# Designing a minibinder against an archaeal DUF4430 domain-containing protein

Target sequence: MENEMLFGRPNSRTRINIDIFINFGNDEIFHKKIQAKPGISALDALAEVAQIDYLPDDSATAHHGAMVTGINGFKVDLHHFWMYYAFMNDQPGWSLPMCTPDSFAITGDCRLGWRYHTKADEADTLRYGPLYSSSCINKIRRCGRQF

Starting binder: EELSRDEFIREISEFLEEVVELYDDVDPNFVFRAVLIVIIYTAAVLAGSKEYDYEREGNRLIIKLFFRDGEVITIEISLDDDGKLRFRIERRRR

Co-folded model of the target and the binder:
Amino acid sequence: MENEMLFGRPNSRTRINIDIFINFGNDEIFHKKIQAKPGISALDALAEVAQIDYLPDDSATAHHGAMVTGINGFKVDLHHFWMYYAFMNDQPGWSLPMCTPDSFAITGDCRLGWRYHTKADEADTLRYGPLYSSSCINKIRRCGRQF
Amino acid sequence: EELSRDEFIREISEFLEEVVELYDDVDPNFVFRAVLIVIIYTAAVLAGSKEYDYEREGNRLIIKLFFRDGEVITIEISLDDDGKLRFRIERRRR
């Protein structure tokens, strides 16, 4: 092995910390913190912690952006879909990014929340954030129907 | 297991009717992305669509689904001046 001489210290800020949360909508929330180079996409960050399905999965058609259609076997269907949310340290709370996850470049420490939505809980997700339990939200709605 | 074209149209119509009813007062960016994901996945996985294209023009999303038999299904979702979502489905053969 050649000399392990380091001229100058490695830049400890060449990595960012990303907390990745995946809410599968069945009272199950997955969390893992990763370290990545600045500029990693939200899609690539997710791929570090989960098996993902997405369309288009061909680089020739990727100009439309990638759509996540499955995480760890929880696939999109007529009643479920995946959305991602970001909580950037320089912003007040969760936001719904305007771009597809392959185009969302992460340049600083943050949280990413992936939520397995049903059609009925999207408004509550914007109110409560992506990590709330769908069953809790559904109980609130059922109680509200009992006037 | 594979939906016929008529079954696909019926399922998508029911989904979009539910979107129009339940997704009122929601960020259009969220709604258009949700609609896009569900429709394209359903078309590709359940109905045998081989190719798709889409374009967003302000408050209008247009989705084209291409099928092996040469049929093209065009789905338009839009937000009108009153802030109400509406949709249209058109079938055309090449």
């Amino acid at each position: 092995m050649e000399n392990e001489m380091l001229f100058g210290r490695p830049n400890s800020r060449t990595r960012i910390n990303i907390d990745i949360f995946i809410n599968f909508g069945n009272d199950e929330i997955f969390h893992k913190k990763i370290q990545a180079k600045p500029g990693i996409s939200a899609l690539d960050a997710l791929a570090e912690v989960a098996q993902i399905d997405y369309l288009p999965d061909d680089s020739a058609t990727a100009h439309h952006g990638a759509m996540v259609t499955g995480i760890n076997g929880f696939k999109v269907d007529l009643h479920h879909f995946w959305m991602y949310y970001a909580f950037m340290n320089d912003q007040p709370g969760w936001s719904l990014p305007m771009c597809t996850p392959d185009s969302f470049a992460i340049t600083g420490d943050c949280r990413l929340g992936w939520r397995y939505h049903t059609k009925a809980d999207e408004a509550d997700t914007l109110r409560y954030g992506p990590l709330y339990s769908s069953s809790c939200i559904n109980k609130i709605r059922r109680c509200g129907r009992q006037f | 297991e594979e939906l016929s074209r008529d079954e696909f149209i019926r399922e998508i119509s029911e989904f979009l009717e539910e979107v129009v009813e339940l997704y009122d007062d929601v960020d259009p960016n969220f709604v258009f992305r949700a609609v896009l994901i569900v429709i394209i996945y359903t078309a590709a996985v359940l109905a045998g669509s081989k190719e798709y294209d889409y374009e967003r023009e302000g408050n209008r999303l247009i989705i084209k689904l291409f099928f092996r038999d040469g049929e093209v299904i065009t789905i338009e979702i839009s937000l009108d001046d009153d802030g109400k979502l509406r949709f249209r489905i058109e079938r055309r053969r090449r």

Every structure and outcome here is a computed prediction, and none rests on binding measurements.

## Round 1: Ile37Phe

Ile37, in the binder's second helix, lies against target Met67 and Val76. What happens when it becomes an aromatic phenylalanine?

Result: Predicted affinity is far lower, and the starting binder remains the working design. No reliable bound arrangement emerges, so new contacts cannot be assigned. The ring may be too bulky for this hydrophobic spot.

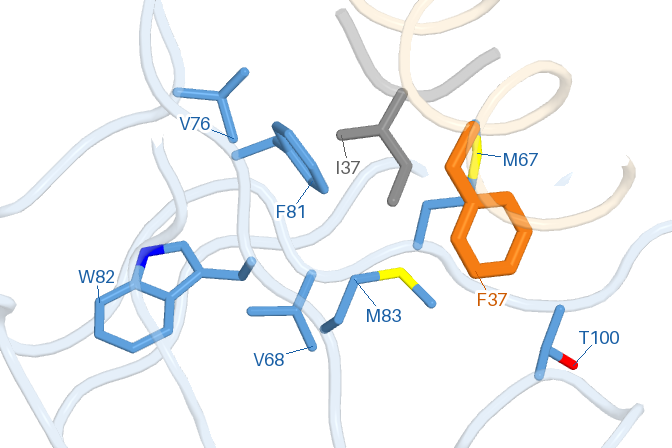
Ile37Phe near target Met67, Val76 and Phe81, with the old side chain gray, the new one orange and target residues blue. Dashes in these pictures mark polar contacts in a single prediction; the discussion ignores those that don't recur across predictions.

## Round 2: Glu11Leu/Asn29His

Glu11, in the binder's first helix, touches target Leu78, while Asn29, in the second, touches target Met98. How do leucine and histidine compare?

Result: The pair ranks higher and becomes the working design. Leu11 offers target Leu78 a nonpolar partner. His29 keeps the Met98 contact, reaches target Leu96 and hydrogen-bonds to the backbone of target Pro97. Either change could explain the gain.

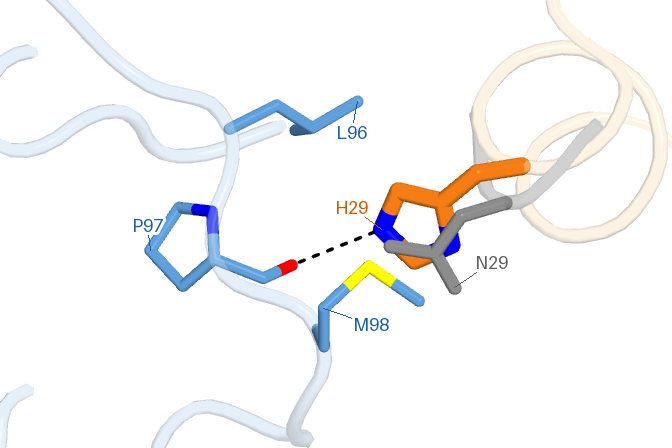
Asn29His with target Leu96, Pro97 and Met98.

## Round 3: Ala34Ile

The binder's small Ala34 rests on target Phe81 from the second helix. What does a larger, branched side chain do here?

Result: The mutation is predicted to be highly damaging and is dropped. Ile34 finds no lasting partner, and binder Phe15 and Glu18 lose their contacts with target Lys119, including a salt bridge. The added bulk probably disturbs how the helices sit on the target.

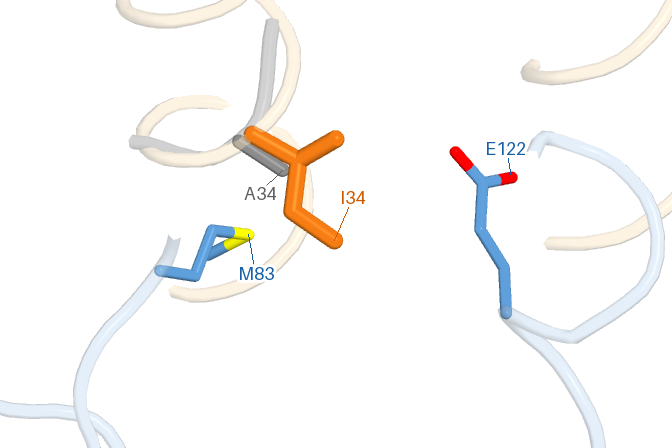
Ala34Ile near target Met83 and Glu122, with the old binder laid onto the new pose.

## Round 4: Arg33Lys/Tyr52Arg

Binder Arg33, in the second helix, touches target Met83 and hydrogen-bonds to the backbone of target Met98. Tyr52, in the binder's first strand, meets target Met67. Can lysine and arginine take their places?

Result: The variant ranks far lower and is discarded. Its placement on the target is uncertain. Putting a charge beside Met67 could be costly, but the two mutations cannot be judged separately.

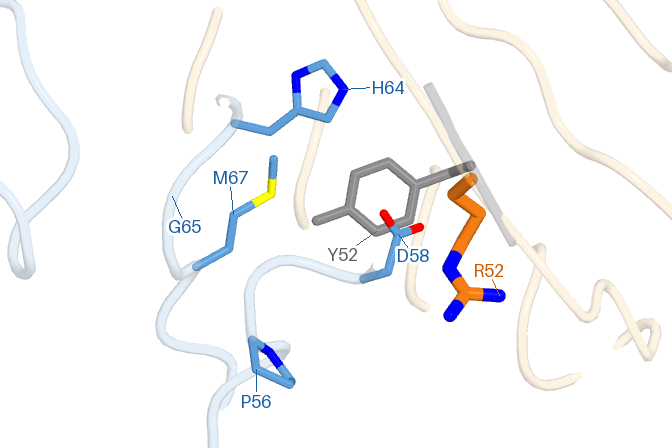
Tyr52Arg near target Asp58, His64 and Met67, with the variant laid onto the earlier design's pose.

## Round 5: Tyr23Met

Tyr23, in the loop between the binder's helices, leans on target Lys119 and hydrogen-bonds to its backbone. How does methionine fare without the hydroxyl group?

Result: Predicted affinity is higher, and Met23 joins the working design. It still touches Lys119, although the hydrogen bond is gone. A flexible side chain may settle more easily along the lysine's hydrocarbon stem, but the contacts alone do not explain the gain.

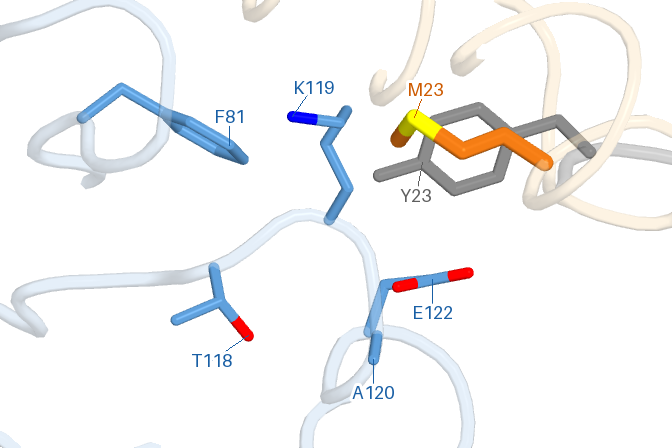
Tyr23Met with target Phe81, Lys119 and Glu122.

## Round 6: Val19Ala

Val19, in the binder's first helix, only grazes target Lys119. Does trimming it to alanine matter?

Result: The variant is predicted to bind worse, so valine stays. Ala19 has no persistent target contact. Since so little contact is lost, valine may matter mainly for packing within the binder.

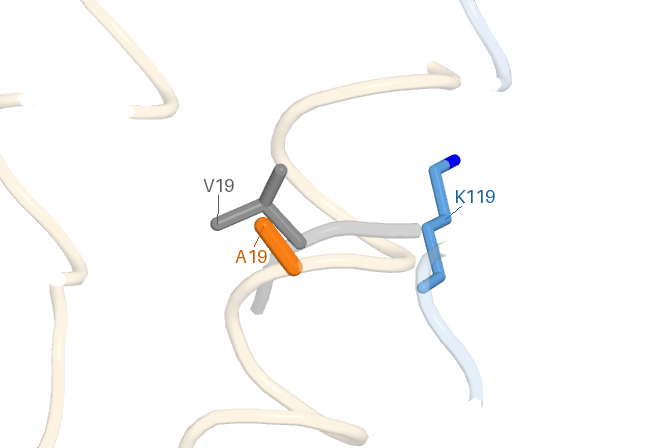
Val19Ala beside target Lys119.

## Round 7: Leu22Arg/Tyr54Leu

Leu22, in the binder's first helix, brushes target Lys119 and Glu122. Tyr54, in its first strand, touches target His64 and Met67 and hydrogen-bonds to the His64 backbone. What follows from arginine and leucine here?

Result: The pair ranks lower and is set aside. Arg22 just reaches target Ala120, while Leu54 keeps only the packing against His64. The lost tyrosine interactions, or a positive charge near Lys119, could be responsible.

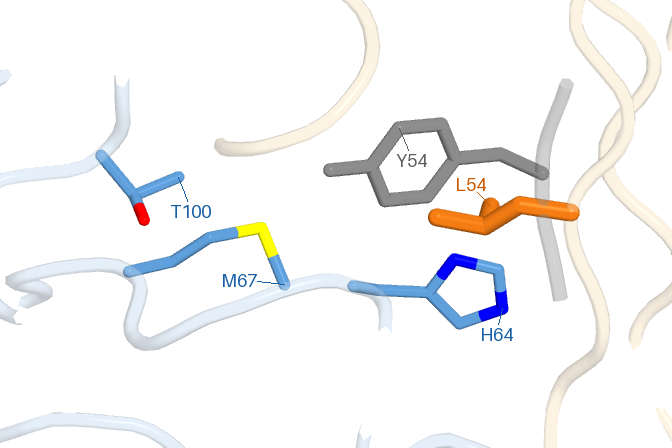
Tyr54Leu with target His64, Met67 and Thr100.

## Round 8: Val26Ile/Ala34Ile

Binder Val26 touches target Glu122 from the loop, and Ala34 sits against target Phe81. What if both become isoleucine?

Result: Predicted affinity is much lower, and neither is kept. The complex cannot be modelled with confidence. Ala34Ile was already very costly alone, making it the likely cause and leaving the effect of Ile26 unknown.

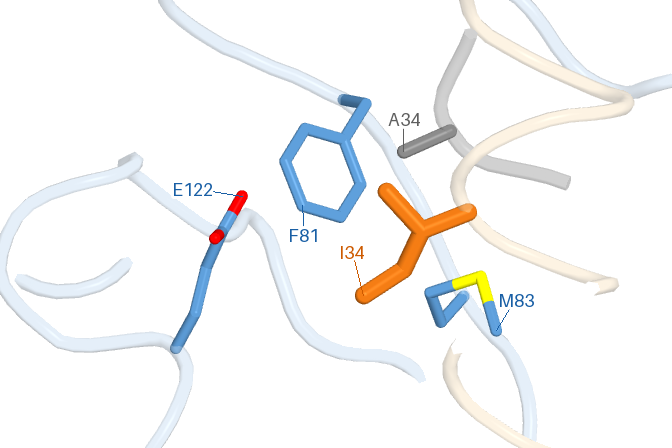
Ala34Ile near target Phe81, Met83 and Glu122.

## Round 9: Leu36Phe/Tyr54Leu

Leu36, in the binder's second helix, shares target Met67 with Tyr54, which also hydrogen-bonds to target His64. How does moving the aromatic ring from position 54 to 36 turn out?

Result: The combination is predicted to be severely damaging and is not adopted. No dependable binding geometry is found. Leu54 appeared in round 7 with a smaller loss, which hints at crowding by Phe36 without isolating it.

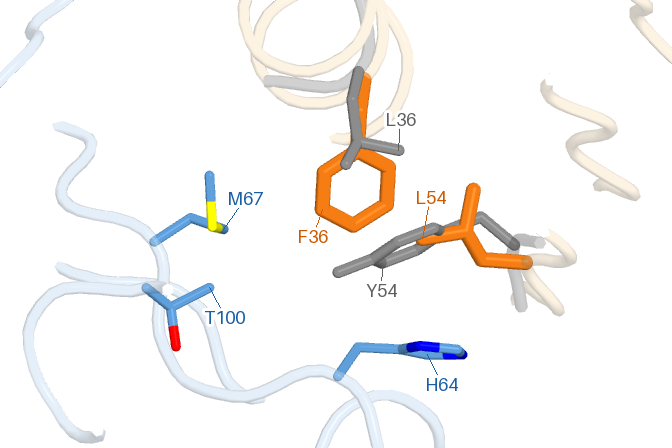
Leu36Phe/Tyr54Leu near target His64, Met67 and Thr100.

## Round 10: Leu22Tyr/Met23Glu

Binder Leu22 lightly touches target Lys119 and Glu122, while Met23 lies against Lys119. What do an aromatic and an acidic residue bring?

Result: This variant ranks far below the working design, which stands. Tyr22 meets Lys119, but Glu23 forms no stable contact, and binder Phe15 loses its hold on that lysine. Nonpolar packing may suit position 23 better than an opposite charge, though Tyr22 could share the blame.

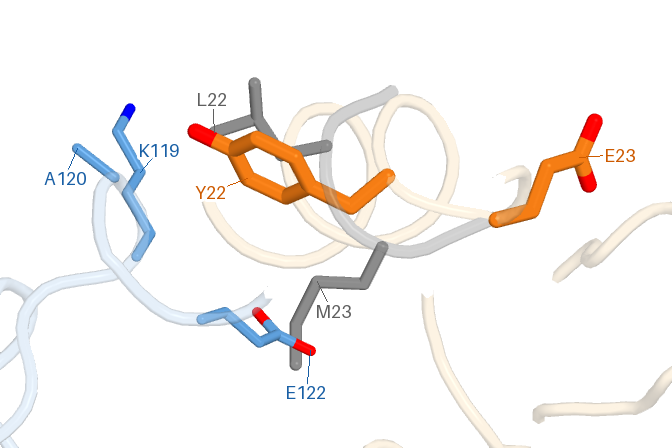
Leu22Tyr/Met23Glu near target Lys119, Ala120 and Glu122, with the old binder laid onto the new pose.

## Round 11: Leu36Ile

Binder Leu36 rests against target Met67. Does its isomer, isoleucine, behave differently?

Result: The mutation is predicted to be advantageous and is carried forward. Ile36 touches the same methionine, so the contacts offer no clear explanation. Branching closer to the backbone may give a better local fit.

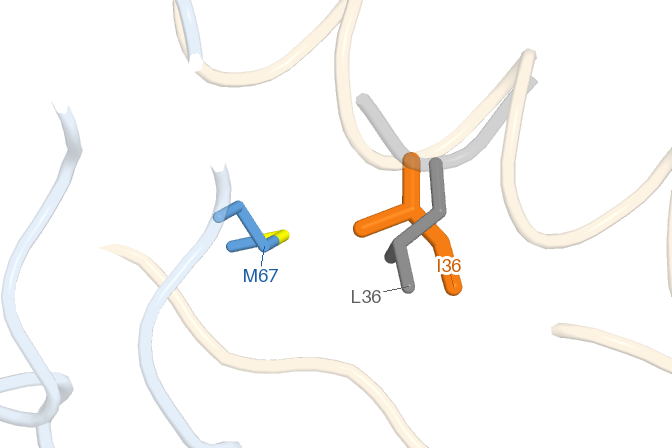
Leu36Ile beside target Met67.

## Round 12: Ile36Arg

Binder Ile36 now provides that nonpolar contact with target Met67. How does a long, charged side chain compare?

Result: The variant is predicted to bind much worse, and isoleucine is retained. Arg36 leaves Met67 and only skims target Thr100. The binder shifts, separating its Phe15 from target Leu78 and its Leu22 from target Lys119. This position seems to need a compact hydrophobic residue.

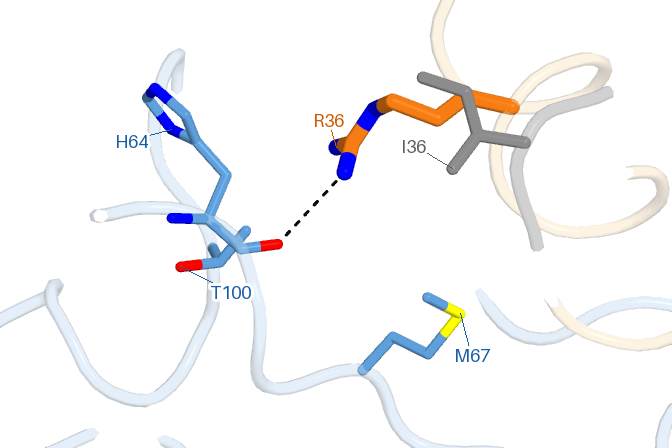
Ile36Arg with target His64, Met67 and Thr100.

## Round 13: Leu22Ser/Ala34Leu

In the working design, Leu22 lies against target Lys119 and Ala34 against target Phe81. What comes of shrinking the first and enlarging the second?

Result: The pair ranks much lower and is rejected. Ser22 loses steady contact, and Leu34 still touches Phe81, but the binder is displaced. Its Phe30 and Ile40 gain contacts, while Phe15, Met23 and Val26 lose theirs with target Leu78, Lys119 and Glu122, respectively. Crowding at position 34 would fit round 3, though Ser22 may contribute.

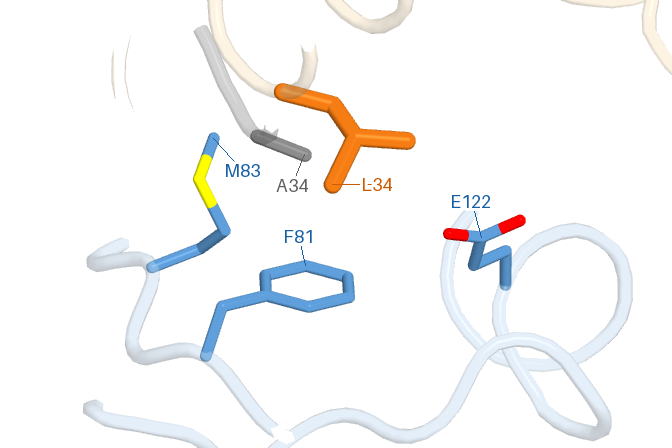
Ala34Leu with target Phe81, Met83 and Glu122.

## Round 14: Val26Lys/Ala44Lys

Binder Val26 touches the acidic target Glu122, while Ala44, in the second helix, has no regular partner. What is the effect of two lysines?

Result: Predicted affinity is higher, and both enter the working design. Lys26 forms a salt bridge with Glu122, and Lys44 forms one with target Asp58. Binder Ile40 takes up contact with target Met67 as Ile36 and Tyr52 release it, and binder Thr42 leaves target Leu78. Charge pairing plausibly drives the gain, though neither lysine is tested alone.

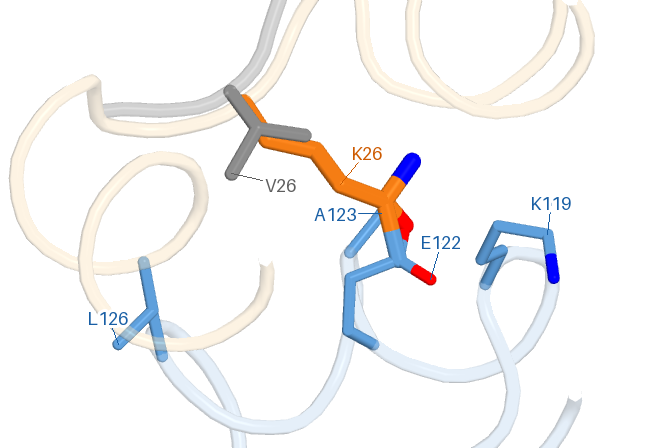
Val26Lys with target Lys119, Glu122, Ala123 and Leu126.

## Round 15: His29Leu/Phe30Glu

Binder His29 touches target Leu96 and Met98 and hydrogen-bonds to the Pro97 backbone. Its neighbor Phe30 nestles among target Phe81, Met83, Leu96 and His117. How do leucine and glutamate perform?

Result: The variant ranks far lower and goes no further. Leu29 keeps the packing but lacks the hydrogen bond. Glu30 hydrogen-bonds to target Tyr85 and Thr125, yet retains only Met83 of the ring's partners. Replacing a ring with a charge in this largely hydrophobic pocket is probably costly, although Leu29 may also hurt.

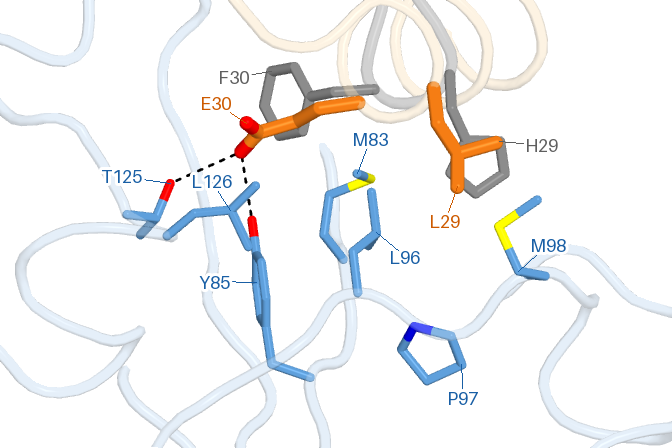
His29Leu/Phe30Glu with target Met83, Tyr85, Leu96, Pro97, Met98 and Thr125.

## Round 16: Arg33Thr

Binder Arg33 lies on target Met83 and hydrogen-bonds to the target Met98 backbone. What changes with a short threonine?

Result: The mutation is predicted to be tolerated, with no clear gain, so arginine remains. Thr33 keeps the Met83 contact without the hydrogen bond, and binder Phe30 picks up target Asp124. Binder Ile36 and Tyr52 replace Ile37 against target Met67. Arginine's length and charge therefore appear dispensable.

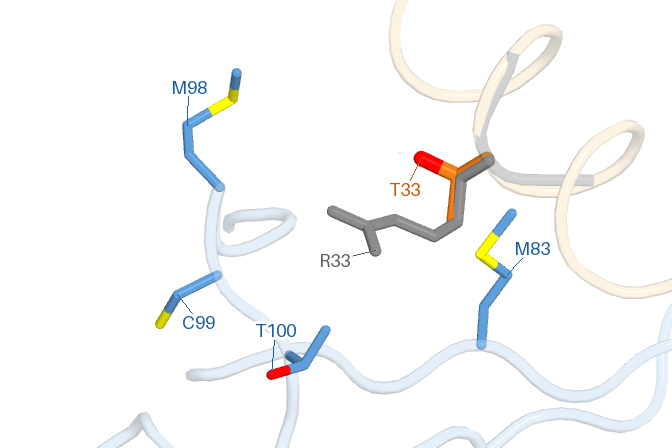
Arg33Thr with target Met83, Met98, Cys99 and Thr100.

## Round 17: Glu18Gln

Glu18, in the binder's first helix, lies along target Lys119 and forms a salt bridge with it. What does removing the charge do?

Result: Predicted affinity is about the same, and the working design keeps glutamate. Gln18 preserves the packing and hydrogen-bonds to Lys119, which may compensate for the salt bridge. Contacts with target Met67 rearrange as in round 16.

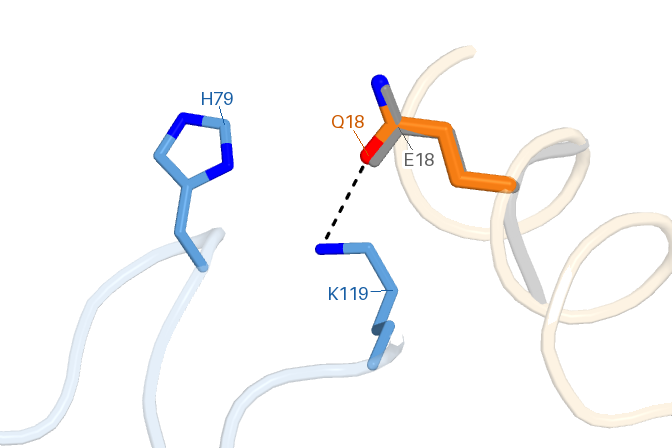
Glu18Gln with target His79 and Lys119.

## The final design

The best design, reached in round 14, carries Glu11Leu/Tyr23Met/Val26Lys/Asn29His/Leu36Ile/Ala44Lys. It ranks far higher than the starting binder, and its interface is predicted with confidence.

Final sequence: EELSRDEFIRLISEFLEEVVELMDDKDPHFVFRAVIIVIIYTAKVLAGSKEYDYEREGNRLIIKLFFRDGEVITIEISLDDDGKLRFRIERRRR

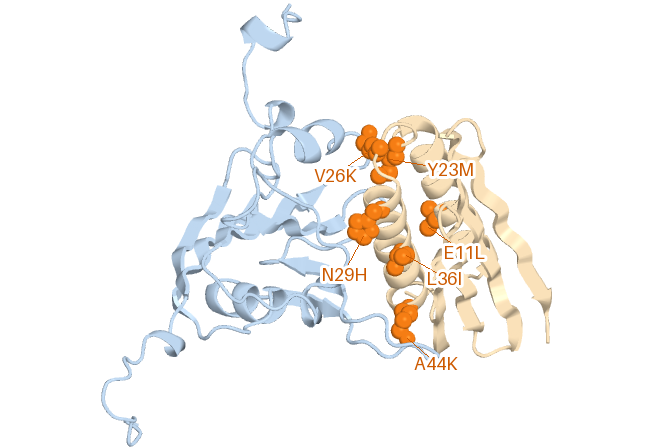
The final complex, with the target pale blue, the binder pale orange and the side chains that differ from the start as orange spheres.

## What this target wants from a binder

The predictions favor a closely fitted hydrophobic face on the binder's second helix. Phe30 fills the pocket of target Phe81, Met83, Leu96 and His117, a small Ala34 sits on Phe81, and Ile37 meets target Met67 and Val76. Binder Val38, Ile40 and Tyr41 extend this face but are not varied. Isoleucine is preferred at position 36, even though its direct contact comes and goes.

Around that core, the favored binder sets Leu11 and Phe15 against target Leu78, lines target Lys119 with Phe15, Leu22 and Met23, and keeps Val19. His29 and Tyr54 meet the target's loops at Pro97 and His64. Lysines at positions 26 and 44, favored as a pair, complement target Glu122 and Asp58. Binder positions 18 and 33 accept the neutral polar replacements tried.

The clearest things to avoid, by these predictions, are extra bulk at binder positions 34 and 37 and arginine at 36. Evidence from paired mutations also cautions against glutamate at 23 or 30 and against removing the tyrosines at 52 and 54.